Designing a minibinder against a Littorina saxatilis galectin

A methionine at the very start of the target chain marks one end of this site, on a galectin from Littorina saxatilis. From there the surface takes in a short polar loop, a hydrophobic stretch with a tyrosine, and a cluster of acidic side chains on neighboring strands. A 76-residue minibinder lays two helices across it. The structures and outcomes here are all computed, so each verdict rests on a prediction and none on an assay.

Target sequence: MSTSKVLLYKARSPPFHLPLDCVGIGMVLDIDGRRTENEAFSINLSSAPDLSKDVFIHFSPRPQQNKIVLNTMKDGKWCKEESIPWYDMFDINIDFKLRLTAAQNGYEIYDRRDVPRLIGTFAYRQKMECNYLVFGGQGCTISFAERD

Starting binder: LLNVDLSGLPPKVREFMKDFLYVLDRVQGRLMRKFVRALREAGGDPAKIAQLIEEYAKARVEDTEQTYALVAEQNQ

Here is the predicted structure of the unmutated complex.
């Protein structure tokens, strides 16, 4: 029976990062927040405390484009972009409860405001060796982050 | 825990205790749900149940220590 680790419990706005230990298949990351502005923001598993090197998953709600962008960064260069349709959990002034899991065949992204509901997937494009949870952009407040 | 009256404490201690109790309540709620799920999967096996109780007790201590360290760091 493993304990969870709380990474953040006081609200902060991007940009900022949190250290992230022992990342691999089986990781469950729960992130609570609220979109407050019409600007894009992002949640990233990164090898650096910023988005300058390898980003293993970039998850970016982009309200002005009415979509959520998914990508990876290799050696400081963004790769082929994927997107999923806008999801209403990220509507302005809605409290979102996001779950990011590293499943066997890729990342799974859930709305966990109630019974967890899968909203997207993203295949592994590189071996995950991340050390940081990085919050980029602006337009939201992150109020809680917990690794299971 | 959230109903504990903290108003008699010095302000810095009150803020520490509010944060500590908030985080601890969240992490221990998750731990209890994991424990109950594991007990259901044990199917009444006495040896497995005893092991789970011991693991739960150790995990409670670890959660408390980690919560203290986290809140102490962020309230410095």
């Amino acid at each position: 029976m493993s304990t969870s680790k709380v990474l953040l419990y006081k609200a902060r706005s991007p940009p900022f990062h949190l250290p992230l230990d022992c990342v691999g298949i089986g990781m469950v990351l729960d992130i609570d927040g609220r979109r407050t502005e019409n600007e894009a923001f992002s949640i990233n598993l990164s090898s650096a405390p910023d988005l300058s090197k390898d980003v293993f998953i970039h998850f970016s709600p982009r309200p002005q484009q009415n979509k959520i962008v998914l990508n990876t960064m290799k050696d400081g260069k963004w790769c082929k972009e994927e997107s999923i349709p806008w999801y209403d959990m990220f509507d302005i002034n809605i409290d979102f409860k996001l779950r990011l899991t590293a499943a066997q065949n890729g990342y799974e992204i859930y709305d966990r405001r109630d019974v967890p509901r899968l909203i997207g997937t993203f295949a592994y494009r590189q071996k995950m060796e991340c050390n940081y949870l990085v919050f980029g952009g602006q337009g939201c407040t992150i109020s809680f982050a917990e690794r299971d | 825990l959230l109903n504990v009256d903290l108003s008699g404490l010095p302000p810095k201690v009150r803020e520490f205790m509010k944060d500590f109790l908030y985080v601890l309540d969240r992490v221990q709620g998750r731990l209890m749900r994991k424990f109950v799920r594991a007990l259901r999967e044990a199917g009444g096996d006495p040896a497995k149940i005893a092991q789970l109780i011991e693991e739960y007790a150790k995990a409670r201590v670890e959660d408390t220590e980690q919560t203290y360290a986290l809140v102490a760091e962020q309230n410095q």

Every edit is in the binder, and each variant is compared with the parent sequence, the best design up to that point.

Variant 1. L31I changes a helix 1 leucine that rests against the target's M1. The model says this edit weakens the interface. No reliable bound structure emerges, so new contacts cannot be read. Isoleucine branches closer to the backbone, which may suit both the helix and the fit against methionine less well.

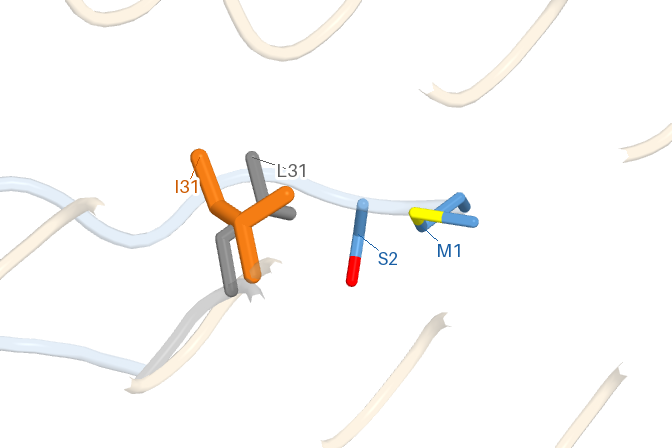
L31I near target M1 and S2, with the old side chain in gray, the new one in orange and target residues in blue. Throughout, dashed lines are the polar contacts of just the one model drawn; the discussion ignores those that don't recur across predictions.

Variant 2. Y22M and K34N both fall in helix 1. Y22 lies against target F144, while K34 hydrogen bonds to the backbone of target S2 and forms a salt bridge with D148. What the pair does to predicted binding is reduce it. The binder's placement becomes uncertain. Losing either the aromatic ring or the long, charged lysine could be responsible.

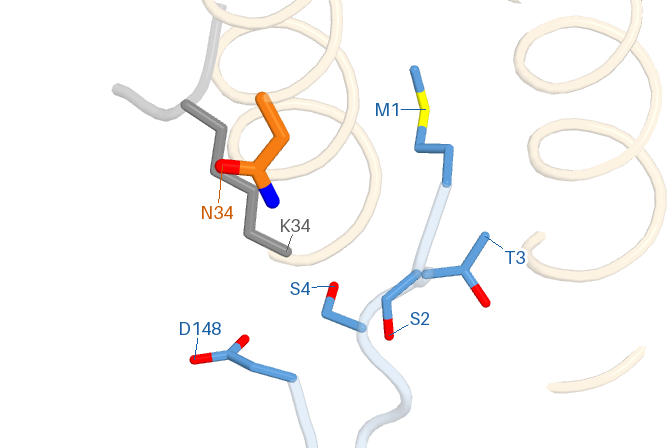
K34N near target S2 and D148.

Variant 3. R30I replaces a helix 1 arginine that forms salt bridges with target D30, E146 and D148, despite having target R99 nearby. This variant behaves as a compromised binder in the prediction, with no dependable docking. A short hydrocarbon side chain cannot pair with carboxylates, which probably explains the loss.

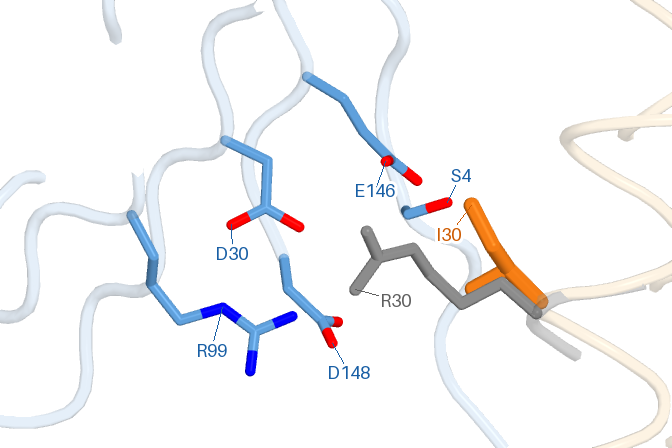
R30I beside target D30, E146 and D148.

Variant 4. R26F alters the arginine one turn earlier, which pairs with target D32, leans on F144 and sits close to the like charge of R112. Our calculations indicate that the edit disfavors complex formation. They yield no trustworthy arrangement of the two chains. A ring might in principle suit F144, but it apparently cannot make up for the salt bridge.

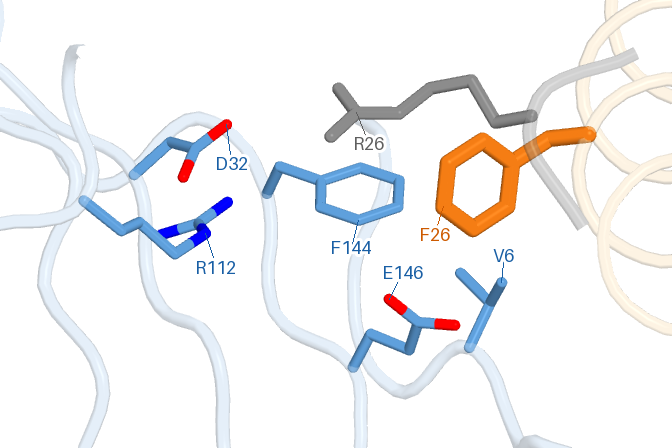
R26F beside target D32, R112 and F144.

Variant 5. Q66K changes a helix 2 glutamine that only grazes target T3 and S4. The model says the edit greatly strengthens the interface. K66 hydrogen bonds to T3 and to the backbone of S4, and the binder's E62 gains its own hydrogen bond to T3. Lysine's reach and terminal amine seem to tie down this loop. Q66K enters the parent sequence.

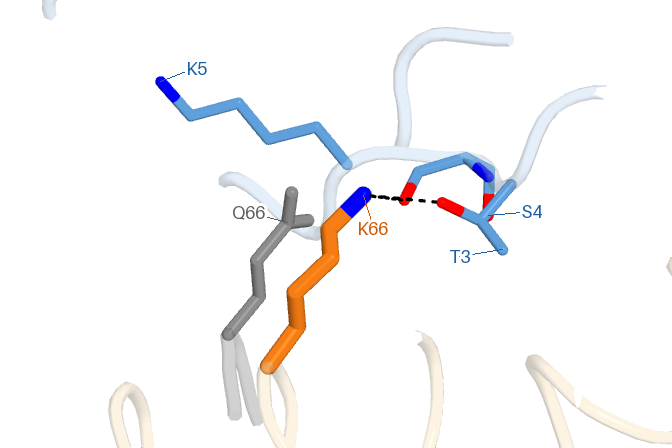
Q66K beside target T3, S4 and K5.

Variant 6. D63N swaps an acid for its amide at a helix 2 position lying against target T3. Its predicted effect on binding is to improve it. N63 makes the same contact, so the contacts do not explain the gain, though a neutral group may be easier to tuck against the loop. D63N is carried forward with Q66K.

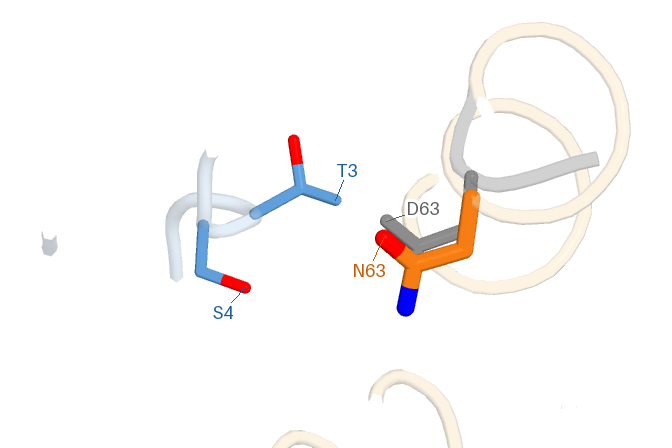
D63N beside target T3 and S4.

Variant 7. R30Q and V71W change the arginine facing the target's three acids and a helix 2 valine that contacts target Y9. The variant is modelled as a severely compromised binder. Q30 merely brushes E146 and D148, and W71, for all its size, hardly meets Y9. The missing salt bridges are a likely cause, but the tryptophan may contribute too.

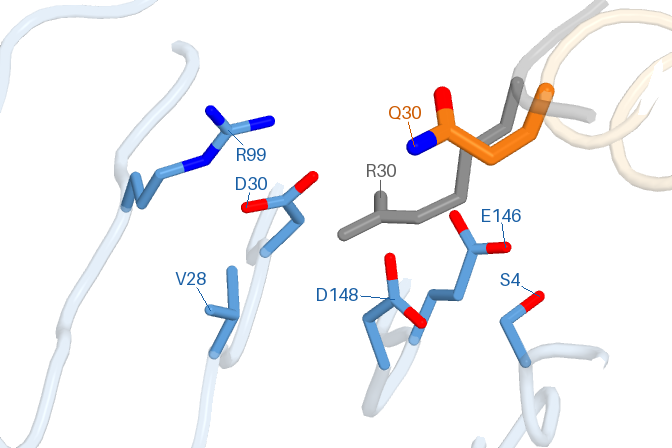
R30Q beside target D30, E146 and D148.

Variant 8. K66L puts leucine in place of the lysine that hydrogen bonds to target T3 and S4. Our calculations have this edit working against complex formation. L66 only skims those residues, and the bond from binder E62 to T3 disappears as well. Since glutamine also makes little contact here, the position seems to need lysine's length and charged donor group.

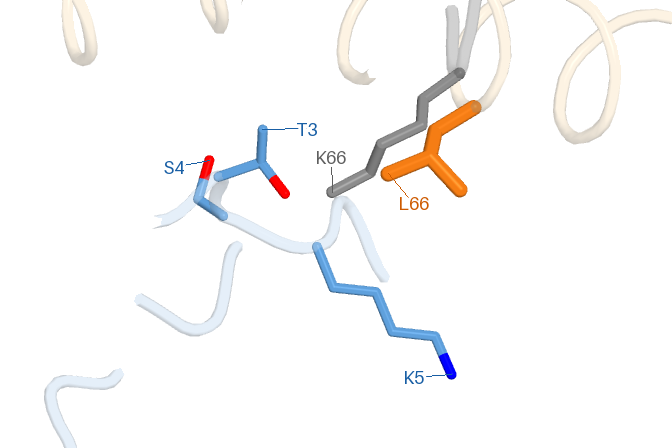
K66L beside target T3, S4 and K5.

Variant 9. R26I replaces the arginine that pairs with target D32 and lies on F144. According to the model, it greatly weakens the interface. I26 still touches F144 and has no charge to repel R112, but the salt bridge is gone. As with phenylalanine, hydrophobic character appears to be a poor exchange for pairing with D32.

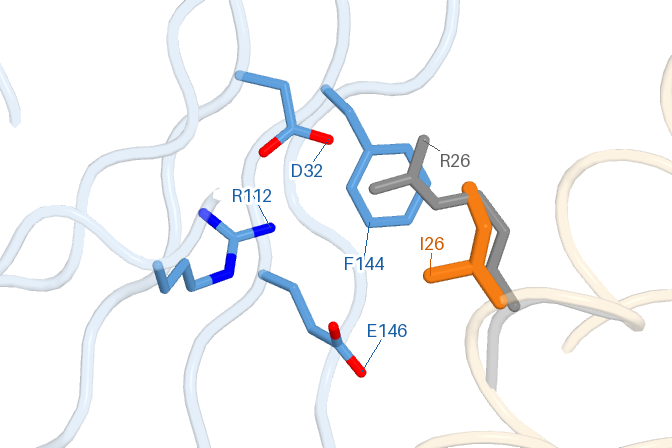
R26I beside target D32, R112 and F144.

Variant 10. D19I and A59T affect opposite ends of the site. D19, in helix 1, contacts target Y9 and forms a salt bridge with K10, while A59, in helix 2, has only glancing contact with target M1 and T3. Together the edits sharply reduce predicted binding, and the complex has no well-defined geometry. Isoleucine gives up a charge pair and threonine may crowd the target's N-terminus, but their effects cannot be separated.

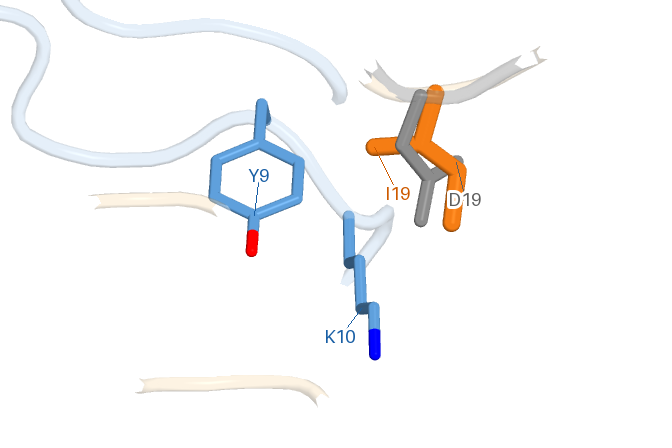
D19I near target Y9 and K10.

Variant 11. R30Y and L70M replace the arginine at the acidic cluster and a helix 2 leucine that rests on target V6 and Y9. This variant behaves as a much poorer binder in the prediction. Its position on the target is unresolved. Tyrosine cannot supply the positive charge those acids appear to need, and methionine's share in the result is unknown.

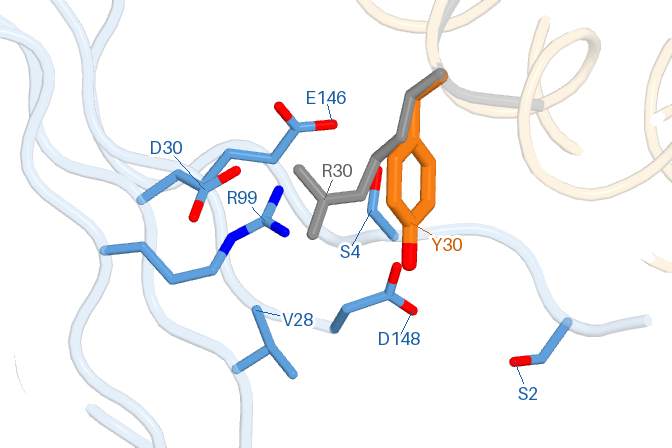
R30Y near target D30, E146 and D148, with the variant laid onto the earlier design's pose.

Variant 12. Y22V and R26E change two helix 1 residues that contact target F144, the arginine also pairing with D32. Our calculations indicate that the combination strongly disfavors the complex. V22 makes no consistent contact with the target. E26 stays on F144 but loses the salt bridge and brings a negative charge close to target E146. Lost packing and repulsion could both play a part.

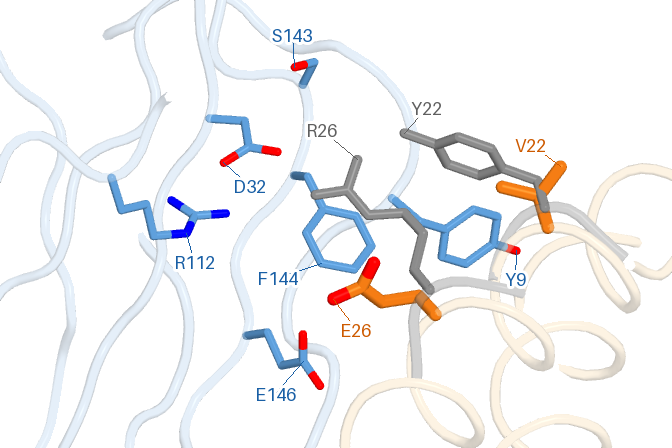
R26E and Y22V near target D32, F144 and E146.

Variant 13. L31M and K34T alter the leucine against target M1 and the lysine that links the target's S2 backbone with D148. The model says these edits weaken the interface considerably, and it offers no convincing bound arrangement. Threonine, like asparagine earlier, lacks lysine's reach and charge. Neither replacement for K34 is tested alone, however, so its role remains an inference.

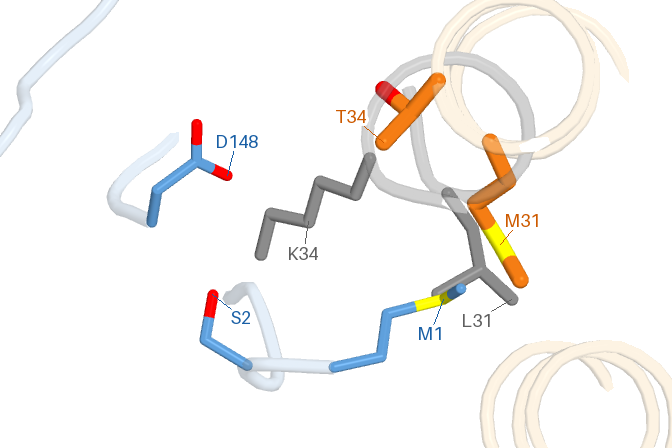
K34T and L31M near target M1, S2 and D148.

Variant 14. R30E reverses the charge of the residue that bridges target D30, E146 and D148. What it does to computed binding is lower it. E30 faces like charges on D30 and D148, and the binder's V23 loses contact with target V6. Repulsion in place of salt bridges probably loosens the seating of helix 1.

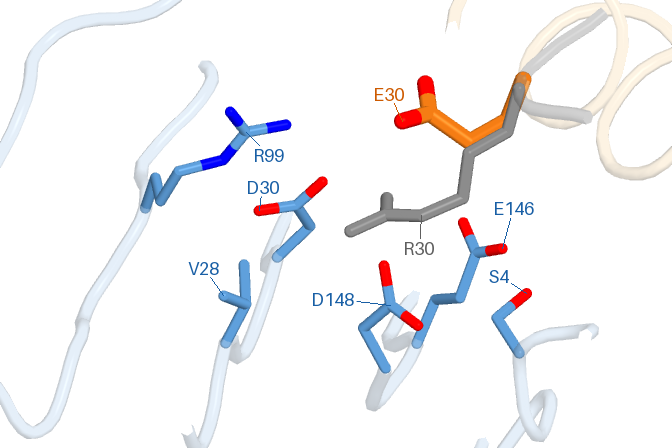
R30E beside target D30, E146 and D148.

Variant 15. L70F and N75L both lie late in helix 2. L70 rests on target V6 and Y9, and in the current parent sequence N75 hydrogen bonds to target K10. The variant is predicted to behave as an improved binder. F70 keeps both contacts and adds target L7, whereas L75 only brushes Y9 and K10. The binder's D19 trades its salt bridge with K10 for a hydrogen bond to Y9. Broader hydrophobic coverage by the ring is a plausible reason, although neither edit is isolated. Both join the parent sequence.

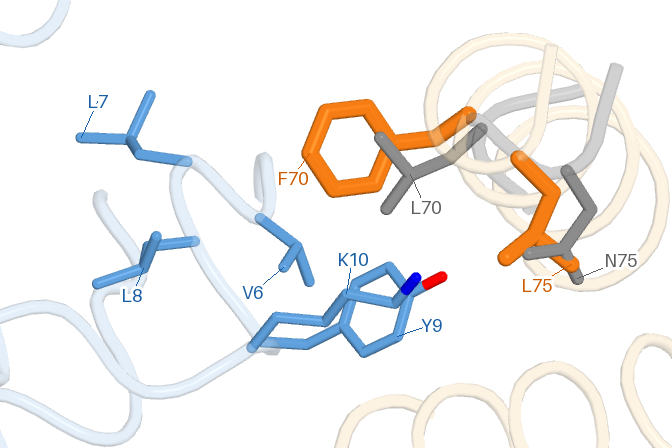
L70F and N75L beside target V6, L7, Y9 and K10.

Variant 16. R30W and E55I replace the arginine at the three target acids and a helix 2 glutamate that hydrogen bonds to the backbone of target M1. Our calculations weigh heavily against complex formation for this variant. W30 settles against target T3, K5 and D148, and I55 touches M1 without the hydrogen bond. Binder R26 leaves D32 and the vicinity of R112 for E146 and V6, D19 regains its salt bridge with K10, and Y22 loses contact with Y9. The interface seems to shift without recovering what the two original side chains supplied.

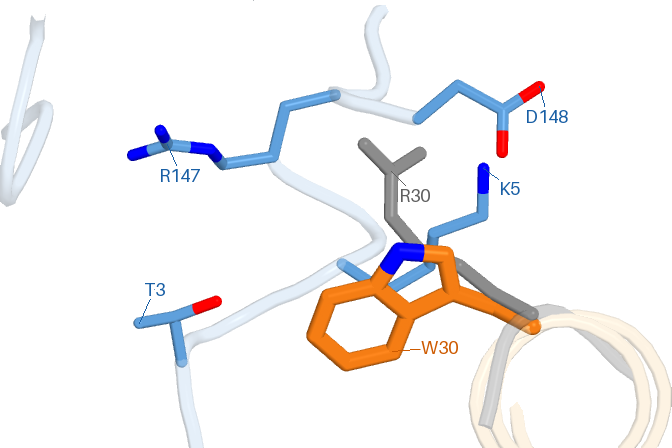
R30W near target T3, K5 and D148, with the old binder laid onto the new pose.

The best design overall is variant 15, which carries D63N, Q66K, L70F and N75L. It is predicted to bind far better than the starting design, with a confidently modelled interface.

Final binder: LLNVDLSGLPPKVREFMKDFLYVLDRVQGRLMRKFVRALREAGGDPAKIAQLIEEYAKARVENTEKTYAFVAEQLQ

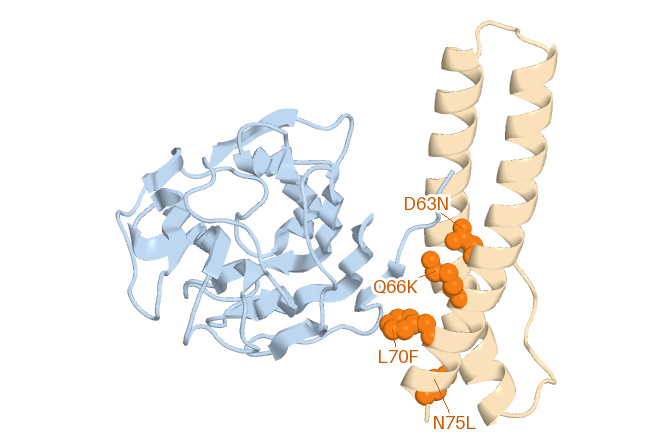
The whole final complex, with the target in pale blue, the binder in pale orange and side chains that differ from the start as orange spheres.

For this target, the predictions favor long, positively charged side chains along helix 1: R30 against target D30, E146 and D148, and R26 against D32. Every variant replacing either arginine fares worse, even though the target's own R99 and R112 lie nearby. Binder K34, reaching target S2 and D148, fits the same pattern on less direct evidence.

At the target's N-terminal loop, the predictions favor lysine at binder position 66 to hydrogen bond with T3 and S4, and asparagine over aspartate at 63. Target M1 is cradled by binder L31, F35 and Y56, with E55 bonding to its backbone, and even isoleucine at 31 is disfavored. The patch of target V6, L7, Y9 and F144 suits hydrophobic and aromatic partners, supplied by binder Y22, V23, F70 and V71, although F70 is tested only together with L75. The changes to avoid are neutral or acidic side chains facing the target's carboxylates, and hydrophobic ones in place of the donor that holds its N-terminal loop.